User: The target is a flavin reductase like domain-containing protein from Streptomycetaceae: MTASTASAAQQTRLARSDGPHGPHGSALRAAFAQLPTGVTVVTTTTAAGPAGATASAVCSLSLEPPLVLLGIGARSQTLERILDSGRFLVNVLPVGASATASAFAAPGTSPEARFTSVPSVPHHPYEGLPALDEALAWVACSVHRTYPGGDHVIVIGHVDHCRHGEGQPLVRHAGRYRRLA

The starting design is a 65-residue minibinder: MNFSYMTIPSLKELIRIYQGFLREEIEKSGGNPSPGQQEEIDRYKRIIRNLKAELRKKEREAARR

Folding the sequences together gives this model.
Amino acid sequence: MTASTASAAQQTRLARSDGPHGPHGSALRAAFAQLPTGVTVVTTTTAAGPAGATASAVCSLSLEPPLVLLGIGARSQTLERILDSGRFLVNVLPVGASATASAFAAPGTSPEARFTSVPSVPHHPYEGLPALDEALAWVACSVHRTYPGGDHVIVIGHVDHCRHGEGQPLVRHAGRYRRLA
Amino acid sequence: MNFSYMTIPSLKELIRIYQGFLREEIEKSGGNPSPGQQEEIDRYKRIIRNLKAELRKKEREAARR
């Protein structure tokens, strides 16, 4: 990660130039980098074994019925696994889990291979889904509905079971993994 | 891959999106894909086939109403 403030500010100023359908993608990415988010890994399992991906677009959507919204890239192999299984688990990551977050975000790896990165990611079943041992919370979902969302797919999950532990969250802000102050 | 909850307009939109991904992948290969490129091409073809099958099913159901 570069610490060059001028380079980031220059890119932001250049990215204010909009095209005919809205701002350039780099401008949008720069703007939303300022919004701090929690960090999750969404997991599922199929005949090929456990699968997972770091997911940035996750939120509680509804309490009655209990629904979660997940935005996941349309090119994602993990999306394919989730839709095949019809289920997924949201694993909320704690401070200190940036290596796990990076491993499940790594391009060019299969969703299954991410679990066997060096070091291996410890996990155990929760409601038949691969629950990351280090997570702060586990939200087990059945796929309820799906919608196109540009270069992403919106997956609405019905929450079948959930639990949480204790700890401080991993935060993403300005392109970096951070801790909650 | 289960698309059964999607509407007809959503299925049509996803088909167009994945057809774009397929064209892009074929173009990157220059017509001579490596084994890895061929796997991605085959994956997109499979997704498109499944989407089209679900679209035909829903169109038949709509025509019966």
């Amino acid at each position: 990660m570069t610490a060059s403030t001028a380079s980031a500010a220059q890119q932001t100023r250049l990215a204010r130039s909009d095209g005919p359908h809205g701002p350039h993608g780099s401008a949008l990415r720069a703007a939303f980098a300022q919004l701090p988010t929690g960090v999750t890994v969404v997991t599922t399992t199929t005949a090929a074994g456990p699968a997972g991906a770091t997911a940035s677009a996750v939120c509680s959507l509804s309490l009655e019925p209990p629904l979660v919204l997940l935005g996941i890239g349309a090119r994602s192999q993990t999306l394919e696994r989730i839709l095949d299984s019809g289920r997924f688990l949201v694993n909320v990551l704690p401070v200190g889990a940036s290596a796990t977050a990076s491993a499940f975000a790594a391009p060019g790896t299969s969703p299954e291979a991410r679990f066997t990165s060096v070091p291996s990611v410890p996990h155990h079943p929760y409601e038949g889904l691969p629950a990351l041992d280090e997570a702060l919370a586990w939200v087990a979902c059945s796929v309820h509905r799906t919608y196109p969302g540009g270069d992403h797919v919106i997956v609405i999950g019905h929450v079948d079971h959930c639990r949480h532990g204790e700890g401080q969250p991993l935060v993403r802000h300005a392109g970096r993994y951070r801790r909650l102050a | 891959m289960n698309f059964s909850y999607m509407t007809i307009p959503s299925l049509k939109e996803l088909i167009r999106i994945y057809q774009g991904f397929l064209r892009e992948e074929i173009e990157k290969s220059g017509g001579n894909p490596s084994p890895g490129q061929q796997e991605e091409i085959d994956r997109y073809k499979r997704i498109i086939r499944n989407l089209k099958a679900e679209l035909r099913k829903k169109e038949r159901e709509a025509a019966r109403r």

Where does it sit on the target?

Expert: It spans two neighboring patches. One runs from target Ala74 and Arg75 into a helix bearing Glu80, Leu83 and Asp84. The other follows a target strand from Val143 to Pro148 into a loop. The binder meets them with its N-terminal loop and two helices. The structures are models, and whether a mutation strengthens, weakens or maintains binding is computed rather than measured.

User: With the starting design as the parent sequence, what does binder Met1 to Tyr do?

Expert: Predicted affinity is essentially unchanged, so Met1 stays. In the binder's opening loop, methionine rests against target Glu80 and Leu83, and its backbone hydrogen bonds to Asp84. Tyrosine lies against Leu83 and Asp84 and moves the backbone bond to Leu83, apparently an even exchange.

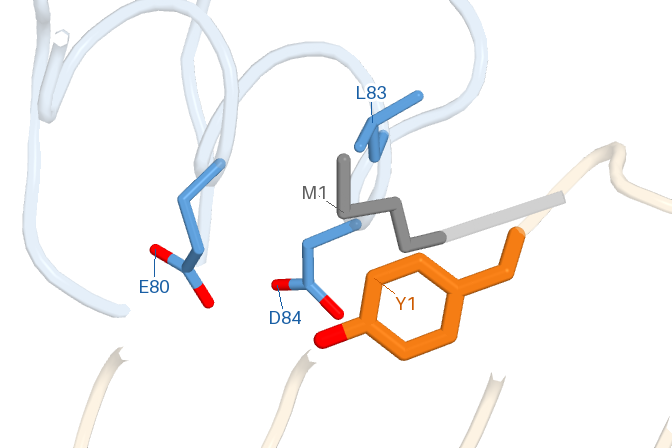
Met1 to Tyr near target Glu80, Leu83 and Asp84, with the old binder overlaid on the new pose, the old side chain gray, the new one orange and target residues blue. Dashes in these pictures mark polar contacts in a single prediction; the discussion ignores those that don't recur across predictions.

User: What about Leu14 to Asn, in the binder's first helix?

Expert: Predicted affinity falls sharply, and the mutation is dropped. Leucine makes a nonpolar contact with the ring of target Pro148. With asparagine, the binder cannot be placed reliably, so the cause is uncertain, though asparagine generally suits helices poorly.

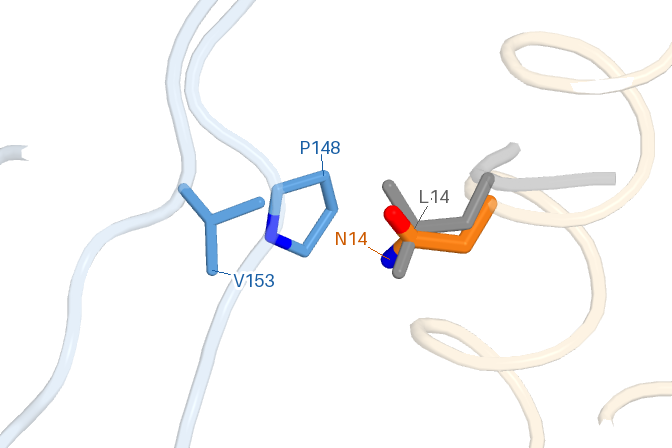
Leu14 to Asn, with target Pro148 and Val153.

User: And Phe21 to Ala, farther along that helix?

Expert: This is predicted to diminish binding. Phenylalanine covers target Ala74 and Arg75, whereas alanine reaches only Arg75. Binder Tyr44 gains contact with Arg75, but that seems not to make up for the missing ring.

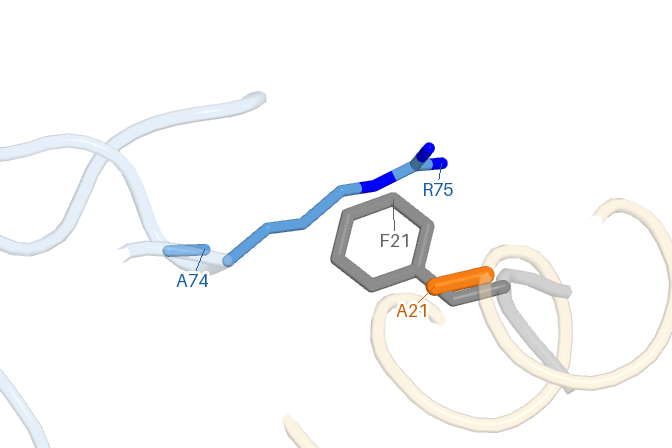
Phe21 to Ala, with target Ala74 and Arg75.

User: How does Phe21 to Lys fare?

Expert: Predicted affinity is far lower, so Phe21 stays. The ring that meets target Ala74 and Arg75 is gone, and no dependable pose emerges. A positive charge beside Arg75 may be repelled, but that is an inference.

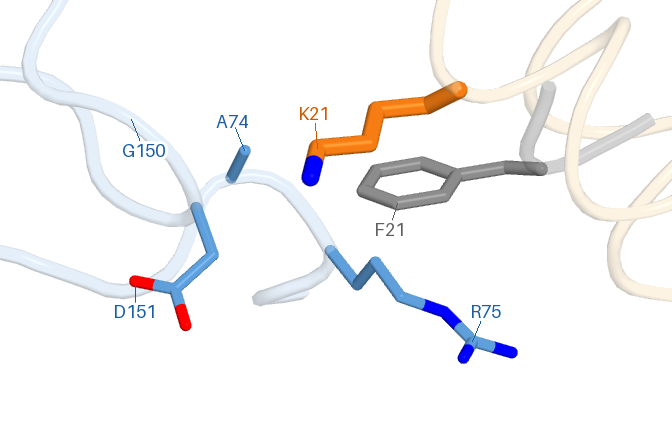
Phe21 to Lys among target Ala74, Arg75, Gly150 and Asp151.

User: What happens with binder Met1 to Arg?

Expert: Predicted affinity holds about level, and the parent sequence stands. Arginine gives up methionine's contacts with target Glu80 and Leu83 and only grazes Asp84. Together with the tyrosine trial, this suggests that the terminal side chain matters little.

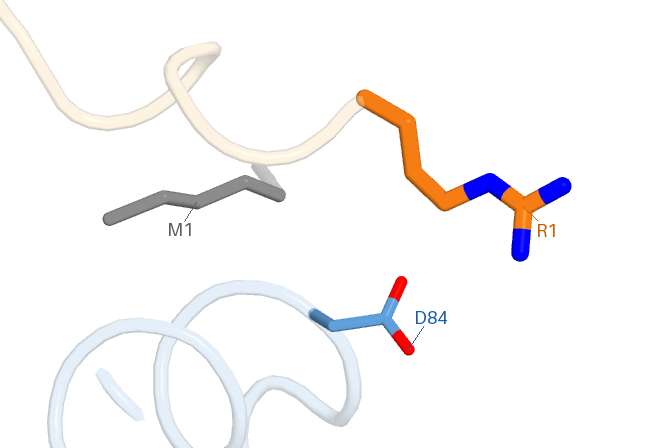
Met1 to Arg near target Asp84, with the old binder overlaid on the new pose.

User: And binder Leu14 to Ser?

Expert: Predicted affinity rises, and this variant becomes the parent sequence. Serine only brushes target Pro148, which leucine leans on. Elsewhere, binder Tyr5 gains a backbone-to-backbone hydrogen bond with target Thr146 and contact with Leu83, and binder Met1 reaches target Leu79, while binder Arg43 leaves target Gln77. A smaller residue may let the opening loop settle against the target strand. Polarity alone is an unlikely reason, given the asparagine result.

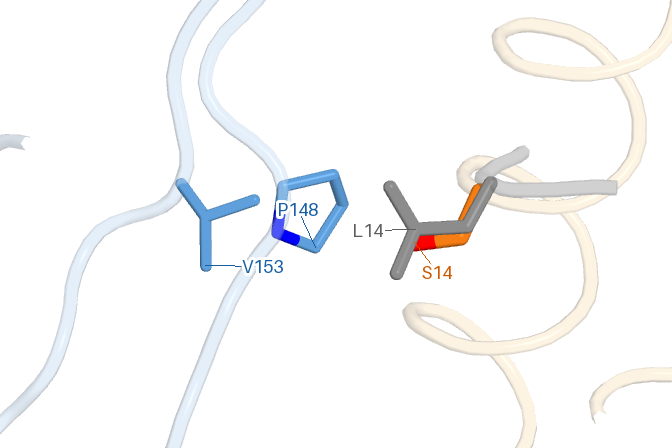
Leu14 to Ser, with target Pro148 and Val153.

User: What does Tyr5 to His do in that opening loop?

Expert: It leaves predicted affinity about the same, so Tyr5 remains. Tyrosine touches target Leu83, Val143 and Arg145 and bonds to the Thr146 backbone. Histidine lies along Val143, His144 and Arg145 and bonds to the Val143 backbone instead. Binder Asn2 and Phe3 pick up target Leu83 as binder Met1 loses target Leu79, so the changes may cancel.

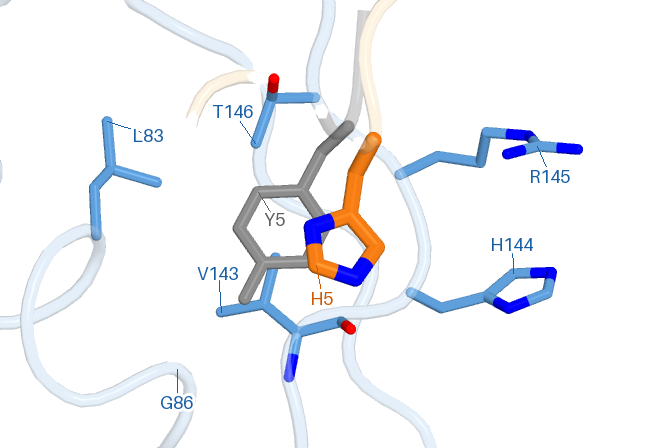
Tyr5 to His, with target Leu83 and Val143 through Thr146.

User: How about binder Phe21 to Tyr?

Expert: Predicted affinity is lower, and the mutation is set aside. Tyrosine keeps the contact with target Arg75 but loses Ala74. Its added hydroxyl may shift the ring off that small nonpolar residue.

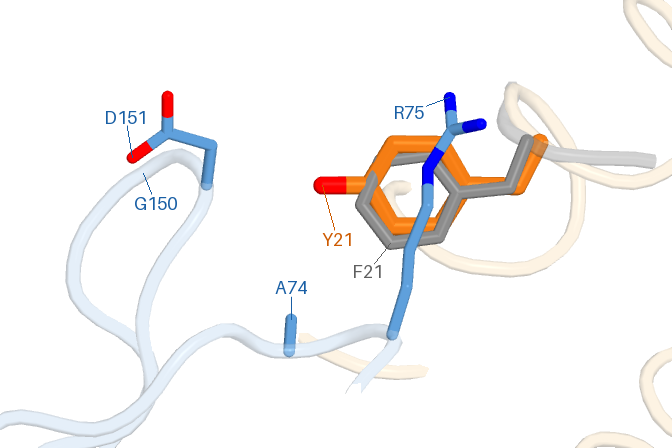
Phe21 to Tyr among target Ala74, Arg75, Gly150 and Asp151.

User: What about Tyr44 to Leu, in the binder's second helix?

Expert: This is predicted to boost binding, and Leu44 joins Ser14 in the parent sequence. Both side chains merely skim target Arg75, so the effect looks indirect. Arg75 switches its salt bridge from binder Glu24 to Glu25, binder Phe21 reaches target Asp151, and the backbone of binder Asn2 bonds to target Asp84. Binder Met1 loses target Leu79. Leucine may alter how the helices sit around Arg75.

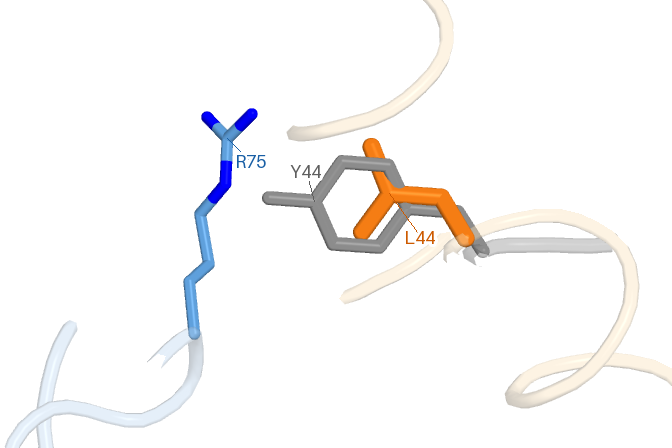
Tyr44 to Leu beside target Arg75.

User: And binder Ser14 to Phe?

Expert: Predicted affinity falls, so Ser14 stays. Where serine hardly reaches target Pro148, the ring presses against Tyr147, Pro148 and Val153. However, binder Tyr5 and Met6 lose their packing against target Thr146, and binder Asn2 loses its bond to target Asp84. Bulk here seems to gain local contact at the opening loop's expense.

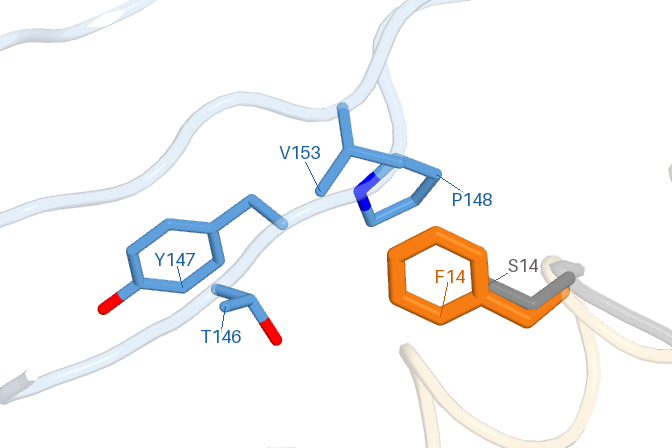
Ser14 to Phe, with target Thr146, Tyr147, Pro148 and Val153.

User: With Leu44 in place, what does binder Phe21 to Tyr do?

Expert: Predicted affinity is again lower. Phenylalanine now touches target Ala74, Arg75 and Asp151, while tyrosine retains only Arg75. The hydroxyl appears to fit poorly in either background, and Phe21 is kept.

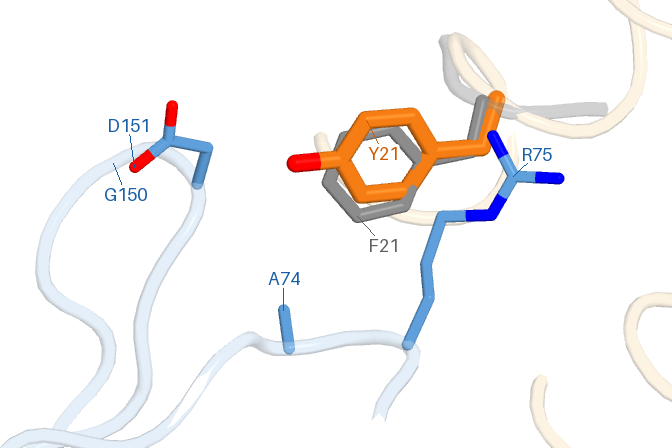
Phe21 to Tyr, with target Ala74, Arg75, Gly150 and Asp151.

User: What about Ile17 to Ser, in the binder's first helix?

Expert: The mutation is predicted to diminish binding and is not kept. Isoleucine lightly touches target Pro148 and Gly150, and serine just skims Gly150. Such faint contacts explain little, though the loss of nonpolar bulk may matter.

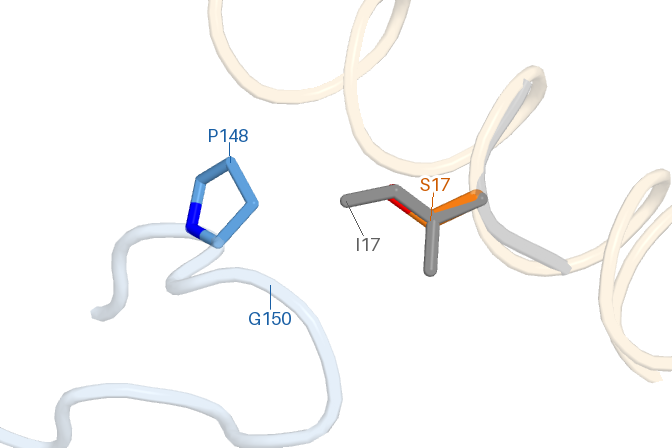
Ile17 to Ser beside target Pro148 and Gly150.

User: And binder Phe21 to Leu?

Expert: Predicted affinity falls steeply, leaving the parent sequence as it is. Leucine touches target Arg75 and makes a backbone hydrogen bond to it, but loses Ala74 and Asp151. Binder Glu40 also stops resting against Arg75, although binder Met1 and Ile17 gain target Leu79 and Gly150, respectively. Since even alanine costs less in its own trial, shape probably matters more here than hydrophobicity.

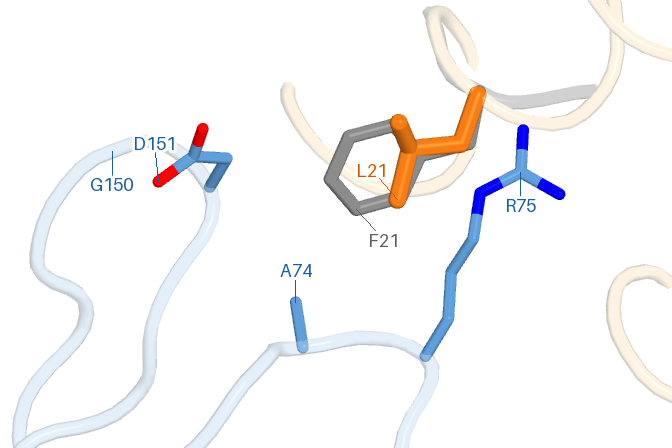
Phe21 to Leu among target Ala74, Arg75, Gly150 and Asp151.

User: What does Asn2 to Asp do in the binder's opening loop?

Expert: Predicted affinity is lower, so Asn2 remains. The backbone hydrogen bond to target Asp84 gives way to glancing contact with Leu83 and Asp84, though binder Met1 gains target Leu79. Repulsion between the two aspartates is a plausible cause.

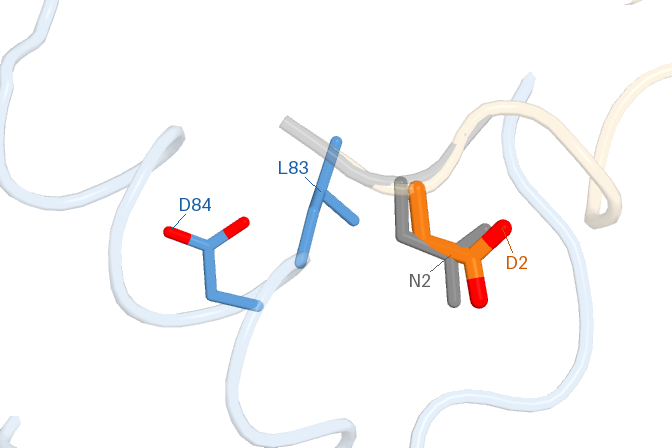
Asn2 to Asp beside target Leu83 and Asp84.

User: How does Arg43 to Trp fare in the binder's second helix?

Expert: It is predicted to diminish binding greatly and is discarded. Arginine forms a salt bridge with target Glu80 and a hydrogen bond to the Arg75 backbone, despite the nearby like charge. Tryptophan loses both and lies against target Ala74, Arg75 and Asp151. It may also crowd its neighbors, since binder Phe21 loses target Asp151 and binder Glu40 loses its packing against target Arg75.

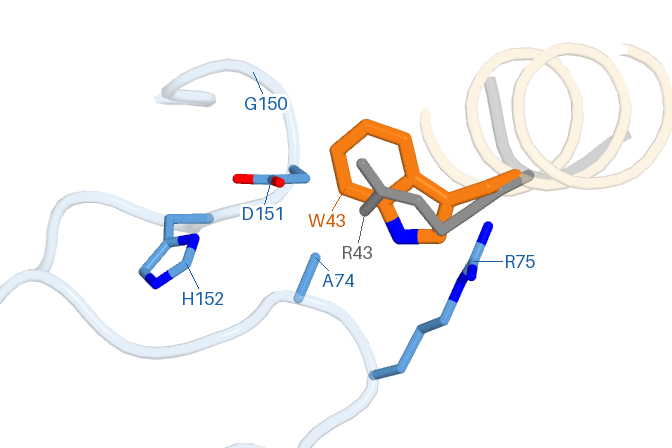
Arg43 to Trp near target Ala74, Arg75 and Asp151, with the old binder overlaid on the new pose.

User: And Glu40 to Phe, in the same helix?

Expert: Predicted affinity is much lower, so Glu40 stays. Glutamate lies alongside target Arg75 and forms a salt bridge with it. Phenylalanine cannot pair with that charge, which may explain the result, but there is no trustworthy pose to inspect.

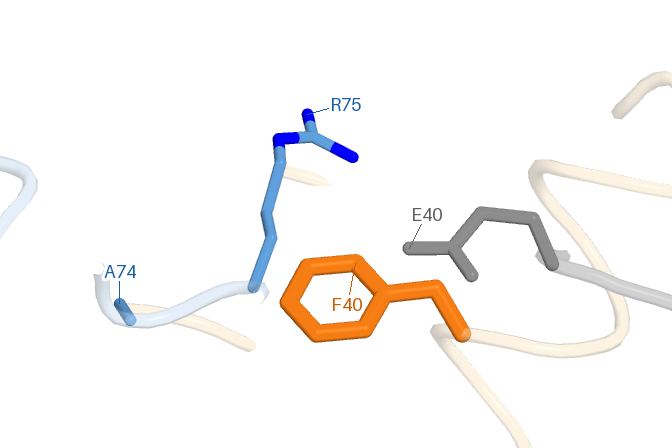
Glu40 to Phe, with target Ala74 and Arg75.

User: What about Leu51 to Ala, farther along that helix?

Expert: Predicted affinity is higher, and Ala51 enters the parent sequence. Neither residue makes lasting contact with the target. Binder Met1 gains target Leu79, binder Ile17 settles against target Gly150, and binder Asn2 trades its bond to target Asp84 for one to the Leu83 backbone. A shift within the binder may be responsible, but the contacts do not establish why.

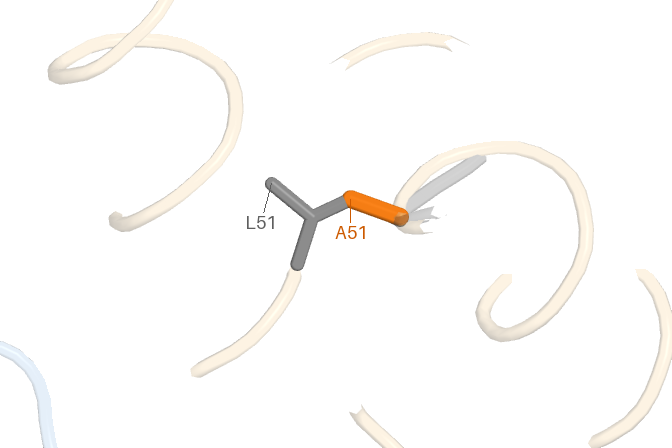
Leu51 to Ala, with no target residue near enough to draw.

User: Which design ranks best overall?

Expert: The one combining Leu14 to Ser, Tyr44 to Leu and Leu51 to Ala: MNFSYMTIPSLKESIRIYQGFLREEIEKSGGNPSPGQQEEIDRLKRIIRNAKAELRKKEREAARR

Its predicted affinity is far higher than the starting design's, and its interface is modelled with confidence.

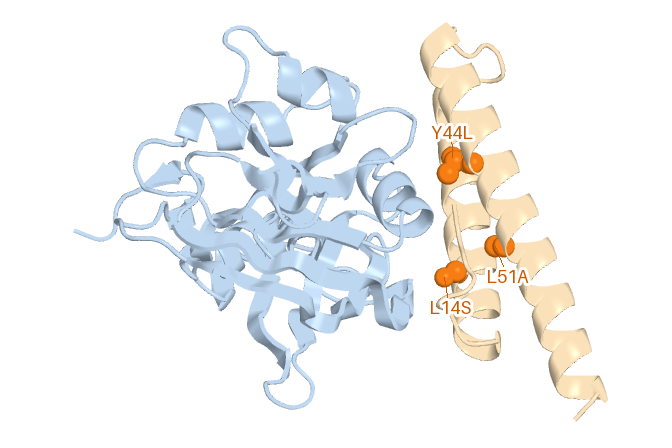
The final complex, with the target pale blue, the binder pale orange and side chains that differ from the start as orange spheres.

User: What does this target want from a binder?

Expert: Around target Arg75, the predictions favor a plain aromatic ring and complementary charges. Binder Phe21 covers target Ala74, Arg75 and Asp151, and it outranks alanine, lysine, tyrosine and leucine. Binder Glu25 and Glu40 pair with Arg75, while binder Arg43 bonds to its backbone and bridges to target Glu80. Binder Tyr18 hydrogen bonds to the target Ala74 backbone, though no trial tests it.

Along the target strand, they favor a small serine at binder position 14 and nonpolar isoleucine at 17, with binder Tyr5 and Met6 against target Thr146. Histidine is tolerated at binder position 5, as are tyrosine and arginine at 1. The smaller nonpolar residues Leu44 and Ala51 appear to help indirectly.

In the binder, the predictions argue against replacing Phe21, swapping the charges at 40 or 43 for aromatics, or placing asparagine or phenylalanine at 14, serine at 17 or aspartate at 2.